Interviewer: The target is the bacterial transcriptional regulator MraZ.

Target sequence: MLLGTLNRTIDDNGRLIVPSRFREDLGDEIVISVGLNENCLFLFSITEWKKFDEKVRTLPVSKKDAQAFVRWFLSSASHVQLDQQGRLLIPQALREWAGMERDVVIVGVSSRLEIWDKAKWEAFYKEAEYKFKEISEDLTSTGF

Starting minibinder sequence: SLRLLQLQRQHDQVMNYFQKEYVKIMDAAKADRGNKEKYRQQFLALAGQATKDLGAILKEMAKESPKAARLFRKEGEEFLKEKADTVADFVAQ

Folding the sequences together gives this model.
Amino acid sequence: MLLGTLNRTIDDNGRLIVPSRFREDLGDEIVISVGLNENCLFLFSITEWKKFDEKVRTLPVSKKDAQAFVRWFLSSASHVQLDQQGRLLIPQALREWAGMERDVVIVGVSSRLEIWDKAKWEAFYKEAEYKFKEISEDLTSTGF
Amino acid sequence: SLRLLQLQRQHDQVMNYFQKEYVKIMDAAKADRGNKEKYRQQFLALAGQATKDLGAILKEMAKESPKAARLFRKEGEEFLKEKADTVADFVAQ
């Protein structure tokens, strides 16, 4: 199970140590790609990647936005392997897209990991906390 | 179990605090290269406290799940060793 929020750093070569408790679930063959709706990175086991890829392929190919998304997402995906120290190399293009240089946050989201620039994660978390408080109040007012 | 999840969260909190303080030490050391031994001593104190705090959490975690305790112990030991190696390399320059 991929849960937790962990502060880490990327080394000078662009490598990140994957927390060891996640390595059993991820395995040695990992897929990394761009995130959805946010400038973060998604990190999948090969098993979870295949499930996610199947869902992406069900998007209607006749819609311009869906076709562009599938092309963007799949073309940005890379297979990476952990080294003997449990590090993976984050491709430079993905690091640049996500705006990450050194300080990152690894976020477990059950079926995948996300890697965020730390400042962007903190801004996202603050905004999400505010929005979720507002949504919760709306749900309570409906008798949910 | 809820107890196991709480202990795992406490372990993460100690690790995140250690990471935050480690970055501060290394940033200061890079800006003040004439005092490398000072920052090495600050790191050793930080790592010693983290080892102590993690050890206490891991002892309780082992009562709930020996498997979880082994995984979290490995994670903490690898992370602390990696940072210790980085500090040693920095001081040796």

All structures and binding effects discussed here are computed rather than measured.

The first step is Q19S, in the binder's helix 1. What happens?

Designer: Predicted affinity hardly changes, so the starting design remains the current lead. Glutamine rests against target N7, while serine scarcely reaches it, suggesting that this contact contributes little.

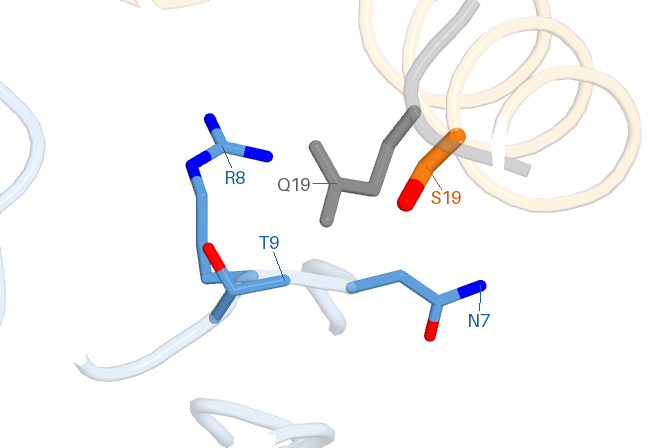
Q19S near target N7, R8 and T9, with the old side chain gray, the new one orange and target residues blue. Dashes in these pictures mark polar contacts in a single prediction; only those that persist from model to model count as bonds in the text.

Interviewer: What about D12M and N16V together, on the same helix?

Designer: The calculation strongly disfavors the pair. Binder D12 touches target L6 and forms a salt bridge with target R21, while binder N16 hydrogen-bonds to the target backbone at T5 and N7. Hydrophobic side chains cannot supply those polar bonds, but the variant has no reliable placement, and neither swap can be blamed alone.

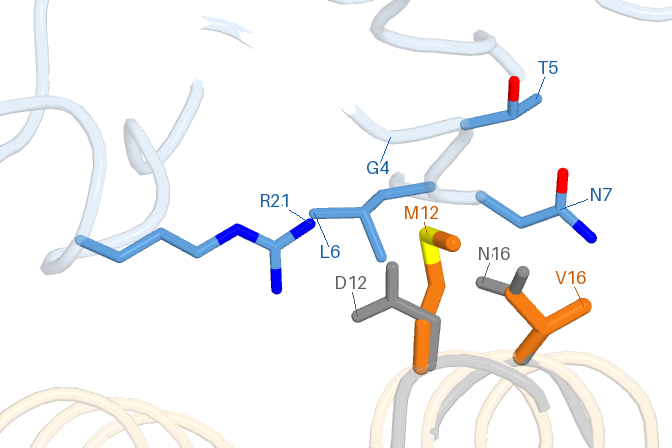
D12M and N16V laid onto the earlier design's pose, near target T5, L6, N7 and R21.

Interviewer: And D12Y by itself?

Designer: That is a large predicted loss. The binding arrangement is again uncertain, so I can only infer that a bulky, neutral ring is a poor substitute for a small acid beside target R21.

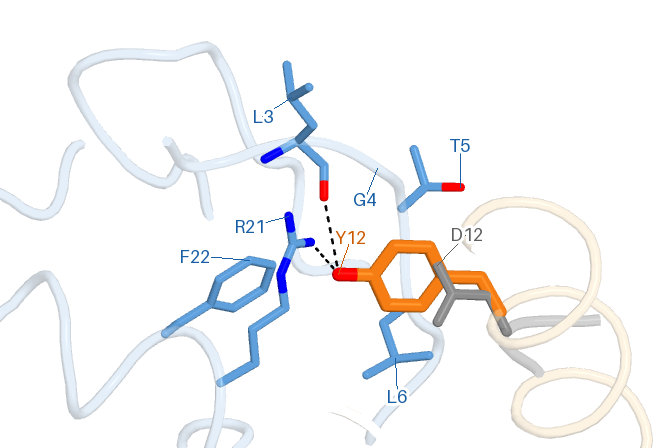
D12Y with target L3 through L6, R21 and F22.

Interviewer: How does E75S fare, in helix 3?

Designer: Predicted affinity increases, making this the current lead. Glutamate forms salt bridges with target R8 and R21 and touches P19. Serine gives those up, keeps the hydrogen bond from its own backbone to target S20, and adds one to that residue's backbone. Elsewhere, binder D12 gains a hydrogen bond to the target's T5 backbone, and binder E78 gains one to target S20. These may offset the lost bridges.

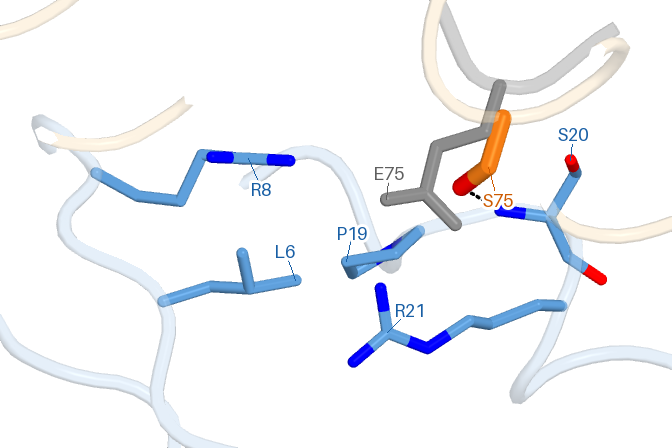
E75S beside target R8, P19, S20 and R21.

Interviewer: With S75 kept, what does K20D do in helix 1?

Designer: The modelled interaction gets much stronger, and the swap joins the current lead. Lysine has no stable partner on the target, whereas aspartate hydrogen-bonds to target N7 and makes a salt bridge with target K118. Placing an opposite charge beside K118 probably explains the gain, even though binder E78 loses its bond to target S20.

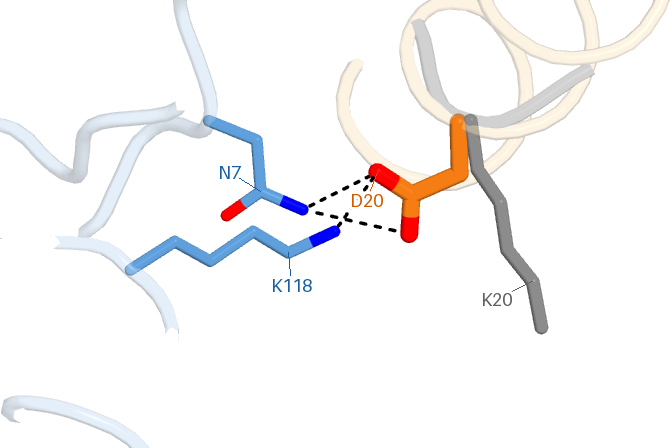
K20D with target N7 and K118.

Interviewer: Suppose that position then becomes valine, D20V?

Designer: Predicted affinity decreases sharply, so D20 stays. Valine only grazes target N7 and K118, and its nonpolar side chain can replace neither the hydrogen bond nor the salt bridge.

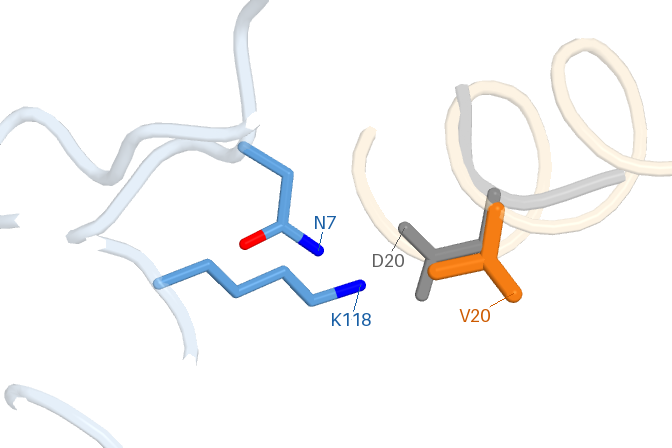
D20V beside target N7 and K118.

Interviewer: Farther along helix 1, what comes of D27L?

Designer: It is heavily disfavored by the calculation. Aspartate pairs with target R102, while leucine finds no lasting contact. The two are similar in shape, which points to the missing charge.

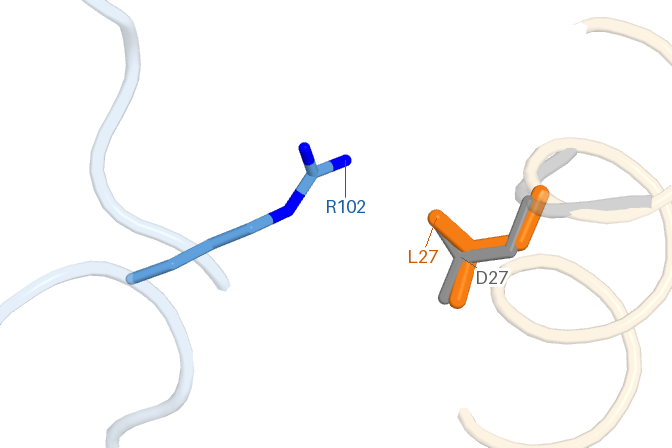
D27L near target R102.

Interviewer: Back in helix 3, what about L71W?

Designer: The modelled interaction gets weaker, and leucine stays. It lies against target R21, while tryptophan touches target S20, R21 and E24 and hydrogen-bonds to E24. Those added contacts do not explain the loss.

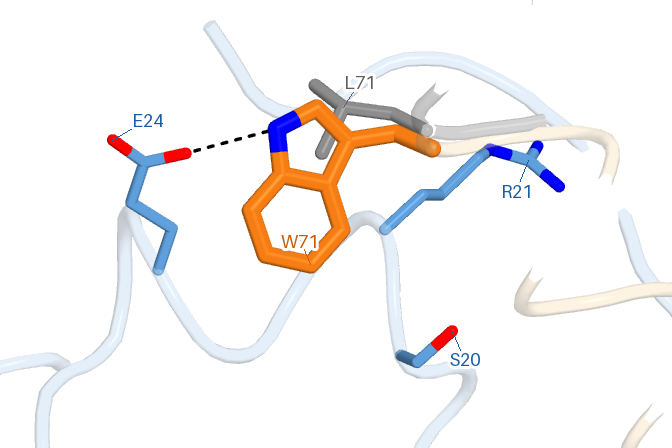
L71W with target S20, R21 and E24.

Interviewer: And a smaller residue there, L71T?

Designer: The calculation is essentially indifferent, leaving the current lead in place. Threonine touches target R21 as leucine does. Binder S75 loses its bond to the target's S20 backbone, with no evident net cost.

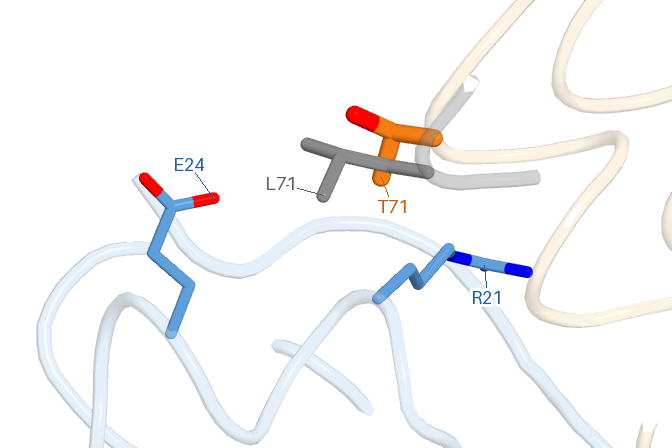
L71T beside target R21 and E24.

Interviewer: The next step combines D27Q in helix 1 with L71Y in helix 3. What results?

Designer: A large predicted loss, so neither is kept. Glutamine has no persistent contact to replace the salt bridge with target R102. Tyrosine trades leucine's packing against target R21 for glancing contact with S20, R21 and E24. The lost bridge echoes D27L, but either swap could contribute.

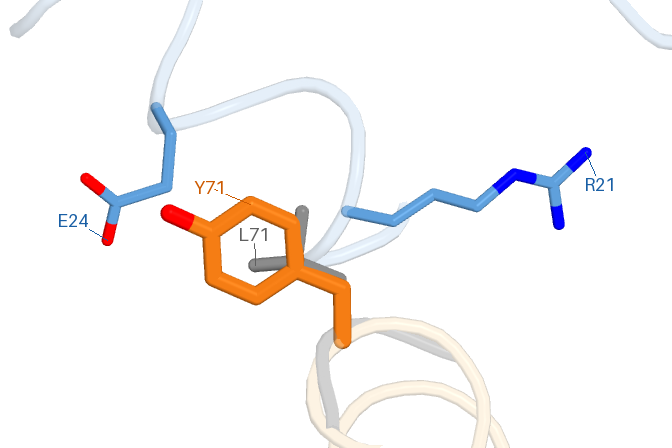
L71Y near target R21 and E24.

Interviewer: How about K67M with E82R, both in helix 3?

Designer: Predicted affinity decreases steeply, and the pair is dropped. In the current lead, K67 has no regular target partner and E82 rests on target I17. The variant cannot be placed with confidence. Arginine may be unwelcome on this arginine-rich surface, though the two effects are not separated.

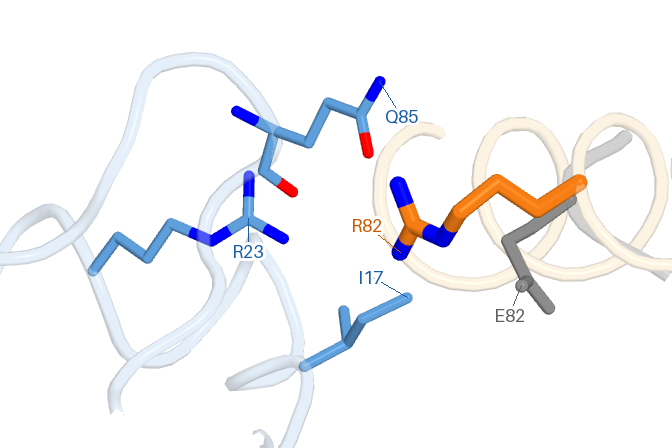
E82R laid onto the earlier design's pose, near target I17, R23 and Q85.

Interviewer: What do F72Y and F79H do together on that helix?

Designer: They are favored by the calculation, and both enter the current lead. Tyrosine keeps phenylalanine's contact with target R21, and histidine keeps the one with target R8, while binder S75 loses its bond to the target's S20 backbone. More polar rings may suit these charged neighbors, but the contacts show no clear cause, and neither swap earns individual credit.

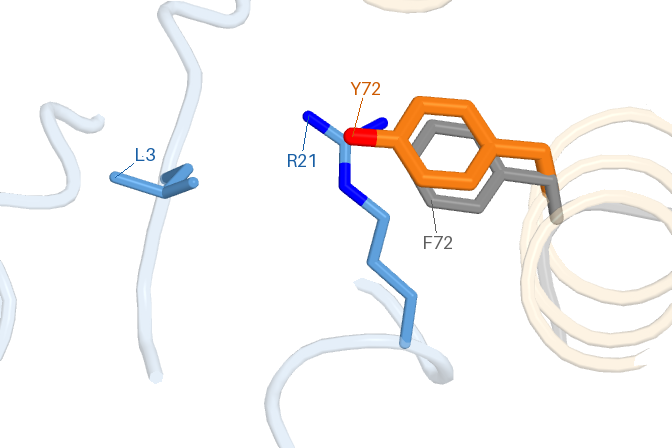
F72Y with target L3 and R21.

Interviewer: From there, what is the effect of D12Q in helix 1?

Designer: The modelled interaction becomes far weaker, so D12 remains. Glutamine keeps the bond to the target's T5 backbone, touches target G4 instead of L6, and replaces the salt bridge to target R21 with a hydrogen bond. Elsewhere, binder K74 meets target S20 and binder K83 hydrogen-bonds to target T9, while binder K30 comes near target R102, a like charge. Every replacement tried at position 12 removes the negative charge, the likeliest common cause.

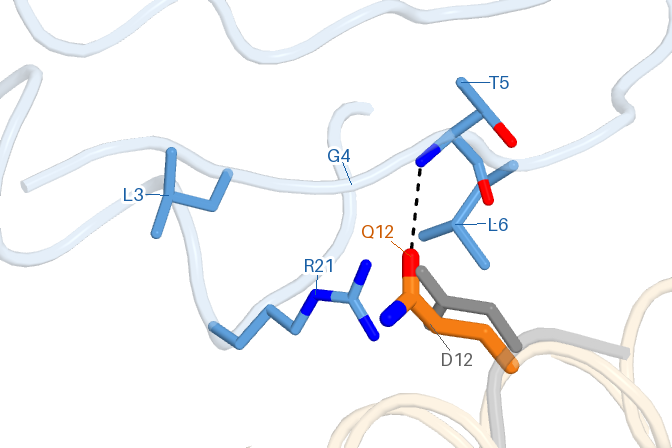
D12Q beside target G4, T5, L6 and R21.

Interviewer: And M15Y in helix 1 with E78Q in helix 3?

Designer: The calculation disfavors them by a wide margin, and neither carries forward. Methionine only brushes target L6, whereas tyrosine packs against it and hydrogen-bonds to target R8. In the current lead, E78 has a hydrogen bond to target S20 and a salt bridge with R23. Glutamine instead hydrogen-bonds to target R23 and the backbones of S20 and Q85. Losing the charge pair may outweigh the new bonds, although tyrosine could also be responsible.

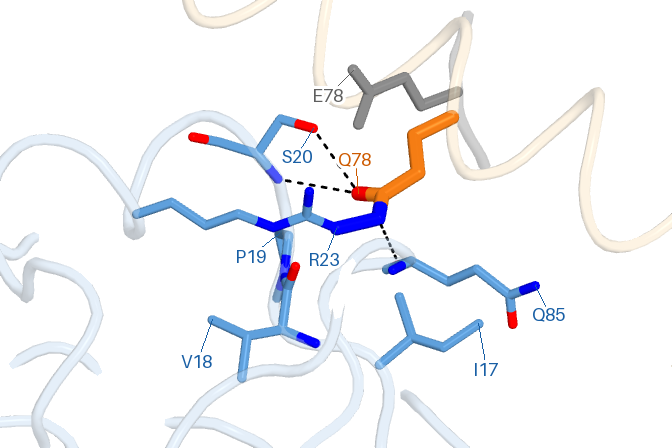
E78Q with target S20, R23 and Q85.

Interviewer: What does D20Q do in helix 1?

Designer: It brings a large predicted loss, and aspartate stays. Glutamine holds neither the hydrogen bond to target N7 nor the salt bridge to K118, and binder Q19 loses contact with target R8. Taken with valine, this suggests that the position needs a negative charge, not merely polarity.

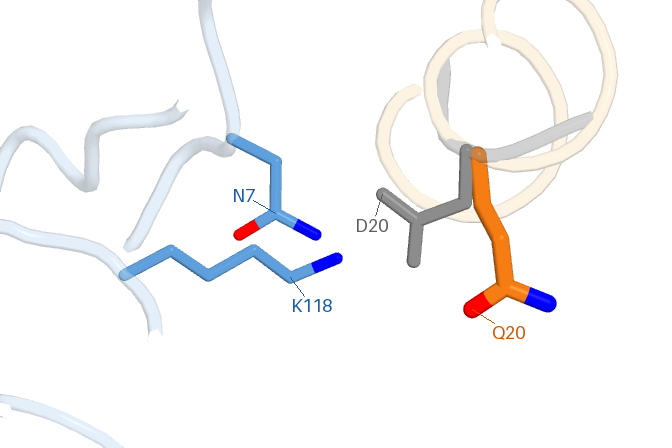
D20Q near target N7 and K118.

Interviewer: What happens with S75E, restoring the starting residue in helix 3?

Designer: Predicted affinity stays about level, so the current lead keeps serine. Here serine touches target R21, while glutamate regains the salt bridges to target R8 and R21 and the contact with P19. Both bond to target S20 through their own backbone. Serine's earlier advantage apparently depends on the surrounding sequence.

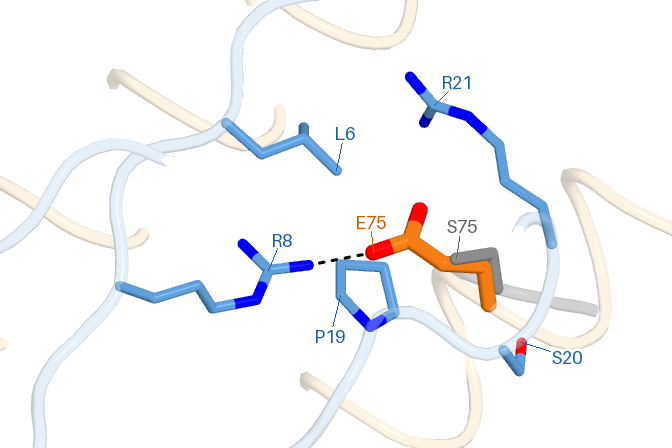
S75E beside target R8, P19, S20 and R21.

Interviewer: Which design comes out best overall?

Designer: The one carrying K20D, F72Y, E75S and F79H, with a confidently modelled interface and a large predicted gain over the start.

Final sequence: SLRLLQLQRQHDQVMNYFQDEYVKIMDAAKADRGNKEKYRQQFLALAGQATKDLGAILKEMAKESPKAARLYRKSGEEHLKEKADTVADFVAQ

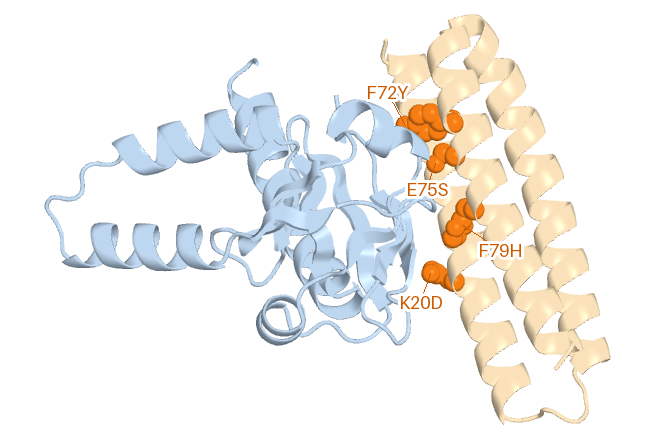
The final complex, with the target pale blue, the binder pale orange and side chains that differ from the start as orange spheres.

Interviewer: What does this target want from a binder?

Designer: The predictions favor acids facing its basic residues. On helix 1, binder D12, D20 and D27 pair with target R21, K118 and R102 respectively, while binder N16 hydrogen-bonds to the target backbone. On helix 3, binder E78 and E82 pair with target R23 and R87, and the binder's polar rings Y72 and H79 lie against target R21 and R8, though the evidence for these four and N16 comes from paired swaps. Binder position 19 tolerates serine, 71 threonine, and 75 either serine or glutamate in the final setting. The predictions argue against tryptophan at 71 and, above all, against making those three helix 1 aspartates neutral, even when hydrogen bonds remain.